# Shaping a minibinder for a CXXC zinc binding protein

Our target is the CXXC motif containing zinc binding protein from Mollusca.

Target sequence: MVKISLQICAQLERVTELEPADTEDFGWCMKLQCMNCNEETPDFVFASLSESTGVTGGRGSASLVIKCKLCKRENSLDIIRDSLGKYNIEDAGKFRTIVTFDCRGVQPTDFKPNDGWKVKGEESNTPFEIDLTELEWYDYDEKASESVSVTEFKHQFK

Starting minibinder: DKKEIKKLIKIIKKLFKKIHRQAKRLTKILFKILKILIKLISNNNDDDDTIEEIKREIDDIQEERRELKEEAKKIWKILIILIKALK

Predicted structure:
Amino acid sequence: MVKISLQICAQLERVTELEPADTEDFGWCMKLQCMNCNEETPDFVFASLSESTGVTGGRGSASLVIKCKLCKRENSLDIIRDSLGKYNIEDAGKFRTIVTFDCRGVQPTDFKPNDGWKVKGEESNTPFEIDLTELEWYDYDEKASESVSVTEFKHQFK
Amino acid sequence: DKKEIKKLIKIIKKLFKKIHRQAKRLTKILFKILKILIKLISNNNDDDDTIEEIKREIDDIQEERRELKEEAKKIWKILIILIKALK
Repeated sequence: MVKISLQICAQLERVTELEPADTEDFGWCMKLQCMNCNEETPDFVFASLSESTGVTGGRGSASLVIKCKLCKRENSLDIIRDSLGKYNIEDAGKFRTIVTFDCRGVQPTDFKPNDGWKVKGEESNTPFEIDLTELEWYDYDEKASESVSVTEFKHQFK
Repeated sequence: DKKEIKKLIKIIKKLFKKIHRQAKRLTKILFKILKILIKLISNNNDDDDTIEEIKREIDDIQEERRELKEEAKKIWKILIILIKALK
């Protein structure tokens, strides 16, 4: 088992506490590379805490179980609940871990944030549900009478 | 002058929220379809024609959502200009 952290970096304008809005249903959308044959999944795959896949006949489970098409090895990725973190305004411009995965036979190689995130106004505490599919989000904080945004979204694995 | 700007801001906010809601509906549909696709691929299902058809539908939904996001960005730029005009 190898623990791989997903780190994110973004510019935050007058918002903080960037995190998945629904921890259980959030879809961690990634490409995975088989560590036995080095084949990468041809498409992005989806893992969530609410989805559990049995490894063998109801004996154990993981957030995602995937069979390599080339070598036929059954690999898995599990989301570590206690690793879930928030990206705050003081983190802006720096990479910070947002989630860590327990990986068996695979490692993640790419990530798409998609929809399903939330932030709150830094001073106002106004809640926003945000879509980062285009790696940016813009809005207006009515209570603060100021623009808000999340921009220059980047990721890395460590 | 400021009264008219405030009226325009109210209208633009309503339009922005409407477009955002439409984009959110497409995102929910997209996630449902992606879960189905991942399940088909994970089960080593060899119906390549079905998988490719689903991929094409995903591409179509993503393009529609991208267009809505671009429209929303243009509206947001107008909103920020109006907010600055009040200051």

Every structure and outcome here is a model's prediction, and none has been checked at the bench.

## Around the target's Y140 and E142

We begin by changing the binder's K to P at position 13 and R to M at position 65. K13, in the first helix, rests against the target's Y140 and forms a salt bridge with its E142. R65, in the second helix, touches the target's T133. It seems from the prediction that this variant binds less strongly than the start, which remains our parent sequence, the best so far. The model cannot place it reliably. Proline may disrupt the helix, though methionine could also contribute.

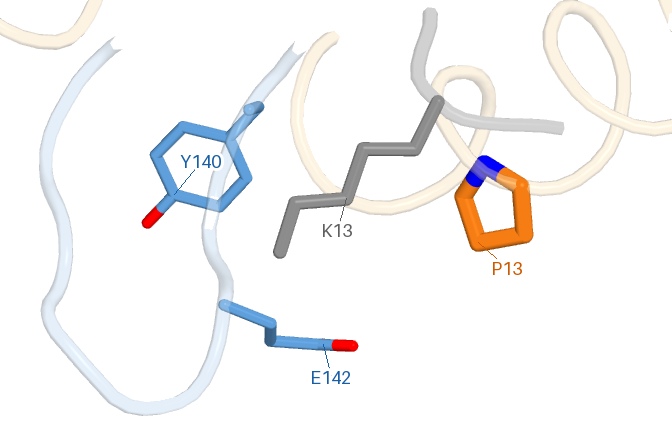
K to P at position 13, overlaid on the parent's pose, with the old side chain gray, the new one orange, and target Y140 and E142 blue. Here and below, any dashes link polar atoms that lie close in one sampled model; the description keeps to bonds found in a majority of the models.

Next we take I to V at position 38 and R to K at position 66. I38 has no lasting partner, while R66 pairs with the target's E134. Now, when it comes to these changes, predicted binding stays about where it was, and we keep the parent sequence. K66 still touches E134, and V38 grazes the target's F44, V45 and F46. Both changes preserve the general chemistry, which may be why little happens.

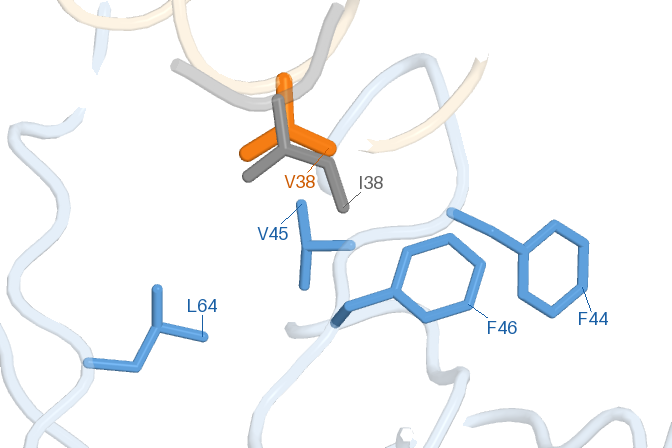
I to V at position 38, with target F44, V45, F46 and L64.

Consider K to A at position 13 with K to Y at position 55. K13 meets the target's Y140 and E142, and K55 makes no steady contact. This pair on the target: probable improvement, and a large one, so it becomes the parent sequence.

A13 touches E142, and Y55 only brushes the target's D43. The binder shifts, bringing its I9 onto the target's Y140 and its F16 onto Y138 and Y140, while salt bridges to the target's D131, E134 and E136 disappear. Perhaps small, helix-friendly alanine lets the helix settle against the tyrosines, but we cannot separate the two changes.

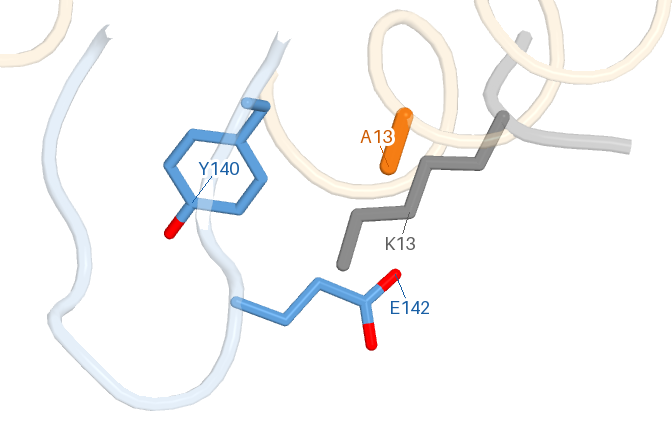
K to A at position 13, with target Y140 and E142.

Now we try I to L at position 9 and A to V at position 23. I9 lies against the target's Y140, and A23 just reaches its D131. So, this variant versus the parent sequence: they are predicted to bind about the same, and the parent stays. L9 keeps the Y140 contact, and V23 rests on D131. Polar contacts are gained and lost elsewhere, plausibly cancelling out.

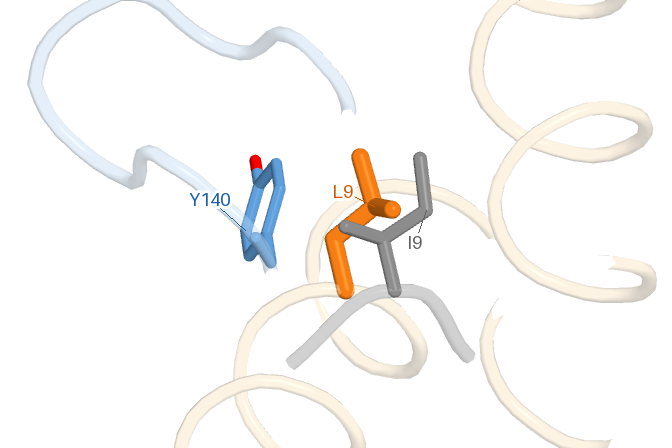
I to L at position 9, with target Y140.

## The target's Y138 strand and the loop before it

Take I to V at position 9 with H to N at position 20. I9 touches the target's Y140, while H20 hydrogen bonds to its D139 and the backbone of Y138. These changes may render the binder far less potent at binding than the parent sequence, by the model's estimate, so we drop them. V9 still reaches Y140, but N20 holds nothing steadily, and the binder's F16 loses Y140. I suspect asparagine is too short to replace histidine, though valine may share the blame.

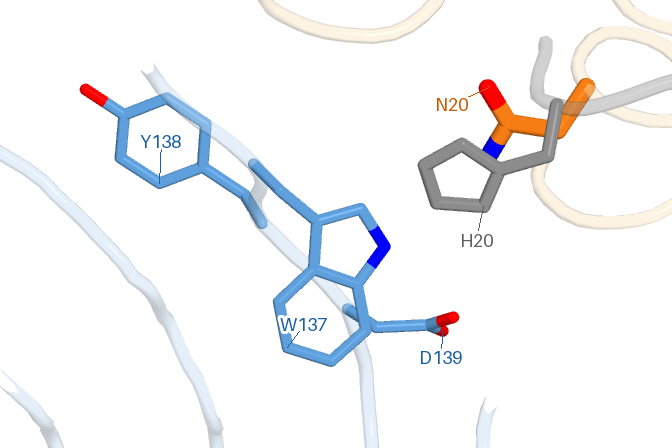
H to N at position 20, with target W137, Y138 and D139.

What about A to V at position 13 and F to K at position 16? A13 touches the target's E142, and F16 spans its Y138, D139 and Y140. It seems that this variant, as modelled, binds far less strongly than the parent sequence, which we keep. No dependable binding arrangement emerges. Lysine probably cannot replace an aromatic ring against the tyrosines, and branched valine may fit poorly.

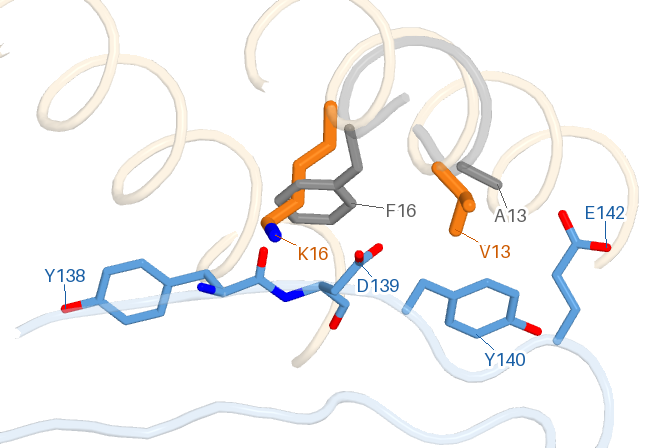
F to K at position 16 and A to V at position 13, overlaid on the parent's pose, with target Y138, D139, Y140 and E142.

On the second helix, we change R to F at position 65 and K to F at position 73. R65 forms a salt bridge with the target's D131 and a hydrogen bond with its T133, while K73 leans on its Y138. Now, when it comes to this pair, predicted binding gets much worse, and neither change is kept. The binder's placement is uncertain, but removing positive charges beside an acidic surface is a plausible cost.

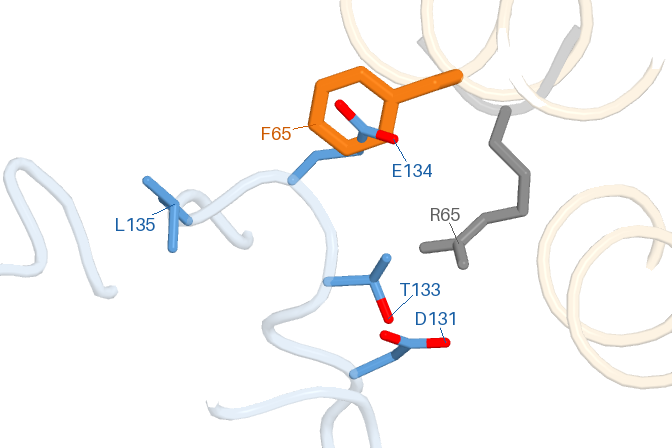
R to F at position 65, overlaid on the parent's pose, with target D131, T133, E134 and L135.

The next design has L to W at position 34 and A to L at position 72. L34 has no regular contact, and A72 sits against the target's Y138. These changes on the target: probable impairment, and a severe one, so the parent sequence stands. We have no trustworthy contacts to explain it. Leucine might crowd Y138, or the bulky tryptophan might interfere elsewhere.

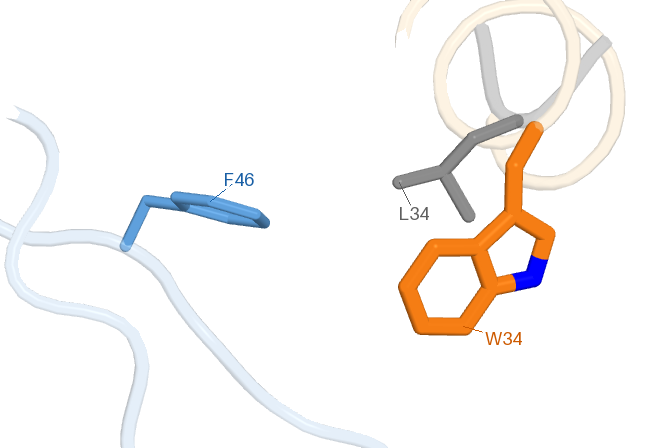
L to W at position 34, overlaid on the parent's pose, with target F46.

Then come F to Y at position 16 and K to M at position 73. Both old residues touch the target's Y138, and F16 also covers its D139 and Y140. So, this variant versus the parent sequence: the variant is predicted to bind much more weakly, and we leave it. The model settles on no clear pose. The added hydroxyl may be hard to bury, or the lost charge may matter near the target's acidic residues.

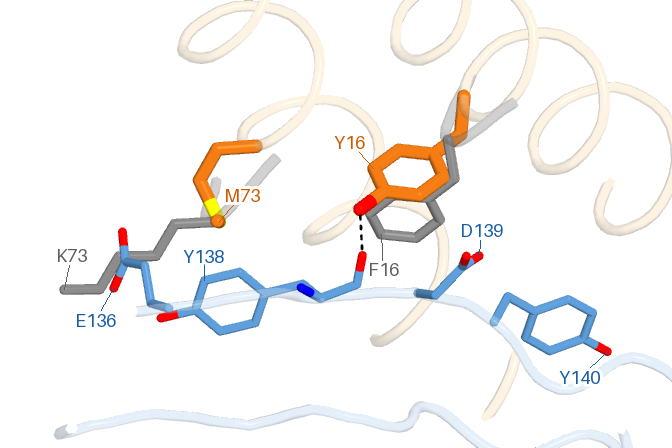
F to Y at position 16 and K to M at position 73, with target E136, Y138, D139 and Y140.

Let's try H to L at position 20 and R to N at position 65. H20 bonds to the target's Y138 backbone and D139, and R65 to its D131 and T133. This pair may render the binder far less potent at binding than the parent sequence, the prediction says, so we discard it. Its placement is unresolved. Leucine's side chain cannot hydrogen bond, and asparagine lacks arginine's reach and charge, so either could be responsible.

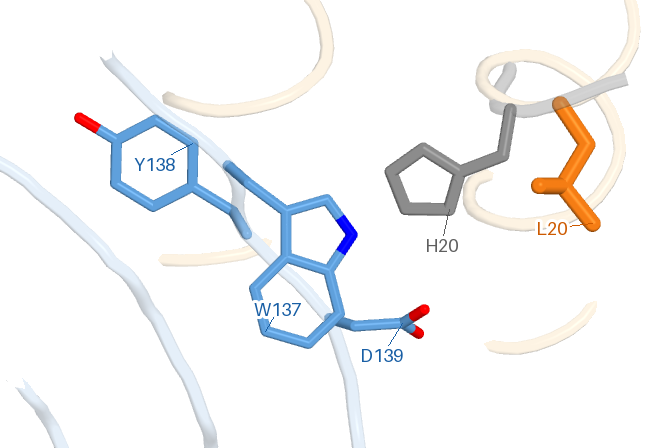
H to L at position 20, overlaid on the parent's pose, with target W137, Y138 and D139.

## The second helix and the target's S147 strand

Here we change K to F at position 69 and W to F at position 76. K69 touches the target's E134 and pairs with its E136. W76 contacts the target's E13, Y138, S147 and S149, and hydrogen bonds to the backbone of its V148. It seems that this variant binds more strongly in the model, and it becomes the parent sequence.

F69 lies against the target's D131 and E134, and F76 against Y138, S147, V148 and S149. The binder's K73 takes over the E136 salt bridge, although R65 loses its polar contacts. The smaller ring may fit more comfortably while K73 covers for the missing lysine, but neither change is isolated.

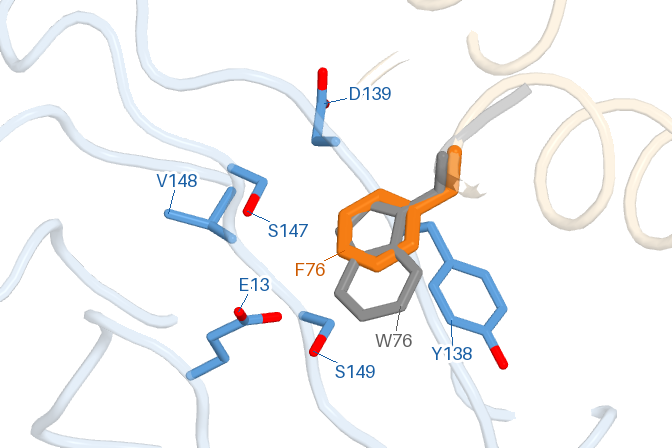
W to F at position 76, with target E13, Y138, D139, S147, V148 and S149.

From there, we take F to Y at position 76 and I to F at position 83. F76 covers the target's Y138 and S147 through S149, and I83 meets its Y140, E146 and S147. Now, when it comes to these changes, computed binding gets far worse, so we keep the parent sequence. No reliable pose shows why. Since tryptophan is tolerated at 76, size alone seems an unlikely problem there; the hydroxyl, or crowding at 83, is more plausible.

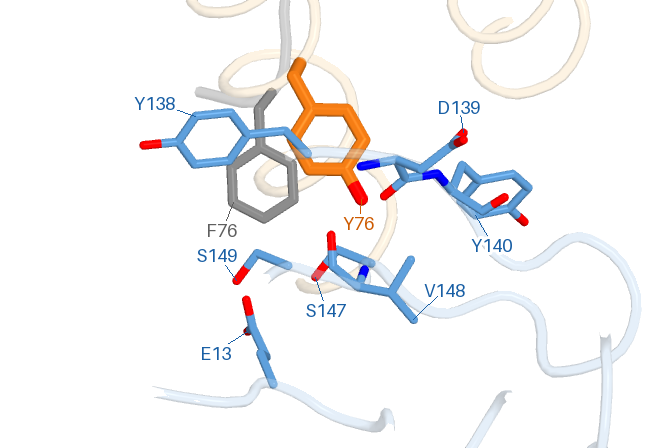
F to Y at position 76, overlaid on the parent's pose, with target E13, Y138, D139, Y140, S147, V148 and S149.

## Further along the first helix

Consider A to R at position 23 and T to S at position 27. A23 now has no steady partner, and T27 skims the target's D115 and D131. This pair on the target: probable improvement, and we adopt it as the parent sequence. R23 forms salt bridges with the target's D131 and E134, S27 hydrogen bonds to D115, and R65 regains the target's D131 and T133. Arginine offers reach and charge that alanine and valine lack, which likely suits this acidic patch, though serine may contribute too.

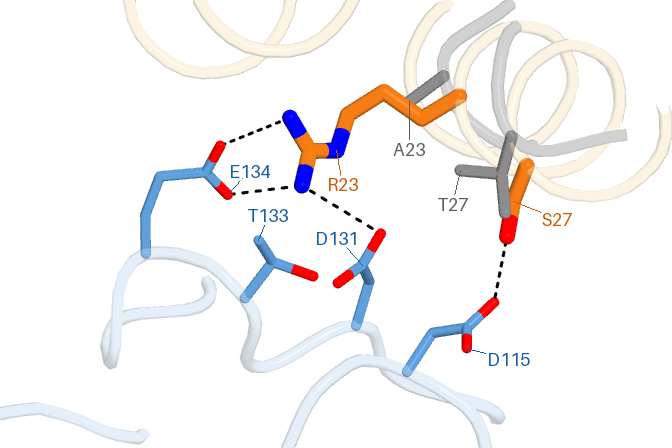
A to R at position 23 and T to S at position 27, with target D115, D131, T133 and E134.

Next are I to F at position 38 and S to Q at position 42, where neither old residue steadily touches the target. So, this variant versus the parent sequence: we expect them to bind about the same, and the parent stays. The binder's K87 gains a salt bridge with the target's E146, but neither new side chain finds a partner, probably explaining the tie.

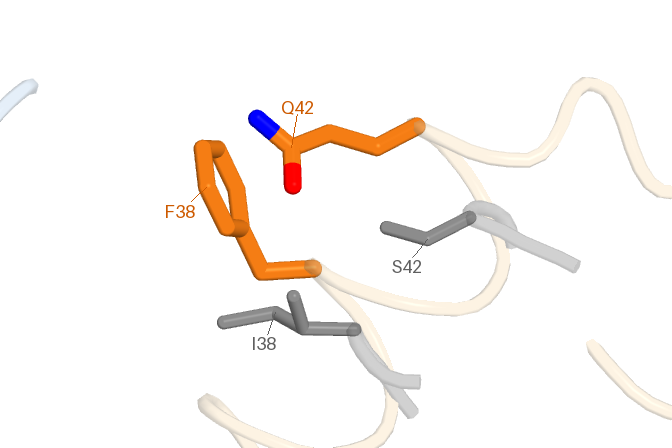
I to F at position 38 and S to Q at position 42, with no target residue near enough to draw.

Now take L to F at position 34 and N to D at position 44, in the binder's loop. Neither old residue has a lasting target contact. These changes may leave the binder about as potent at binding as the parent sequence, according to the model, and we do not adopt them. K87 again pairs with the target's E146, but both new residues seem too remote to matter.

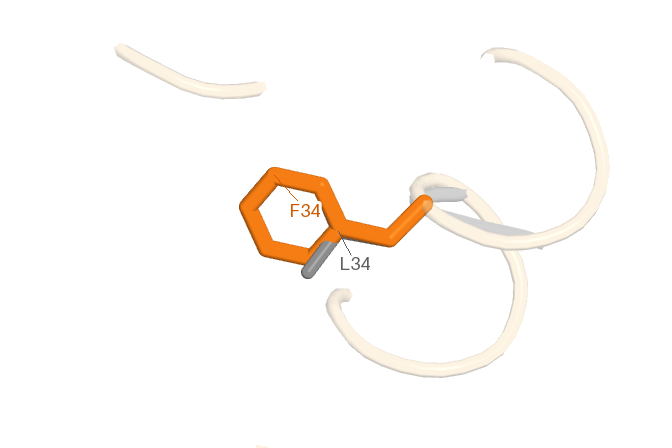
L to F at position 34, with no target residue near enough to draw.

## The whole interface

Our best design carries A13, R23, S27, Y55, F69 and F76, and is predicted to bind far better than the start, with a confidently modelled interface.

Final sequence: DKKEIKKLIKIIAKLFKKIHRQRKRLSKILFKILKILIKLISNNNDDDDTIEEIYREIDDIQEERRELFEEAKKIFKILIILIKALK

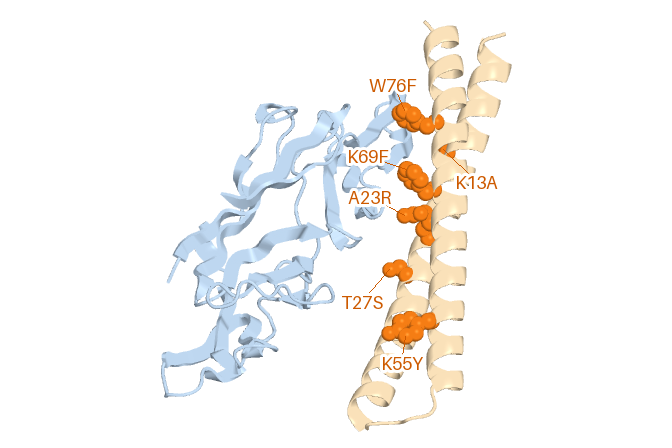
The final complex, with the target pale blue, the binder pale orange, and side chains that differ from the start as orange spheres.

So what does this target want? The predictions favor hydrophobic cover over its Y138, Y140 and S147, supplied by the binder's I9, F16, F76, L79 and I83, with small alanine at 13 and phenylalanine at 69 alongside. They favor histidine at 20 for hydrogen bonds to the strand, and serine at 27 near the target's D115. Around that center, the binder's positive K17, R23, K24, R65 and K73 meet the target's acidic residues.

Because the changes come in pairs, the cautions are tentative. The predictions disfavor designs with proline at 13, lysine or tyrosine at 16, tyrosine at 76, extra bulk at 72 or 83, a replacement for H20, or lost charge at 65 or 73. Above all, they favor a close fit over the tyrosines, bordered by well-placed positive charge.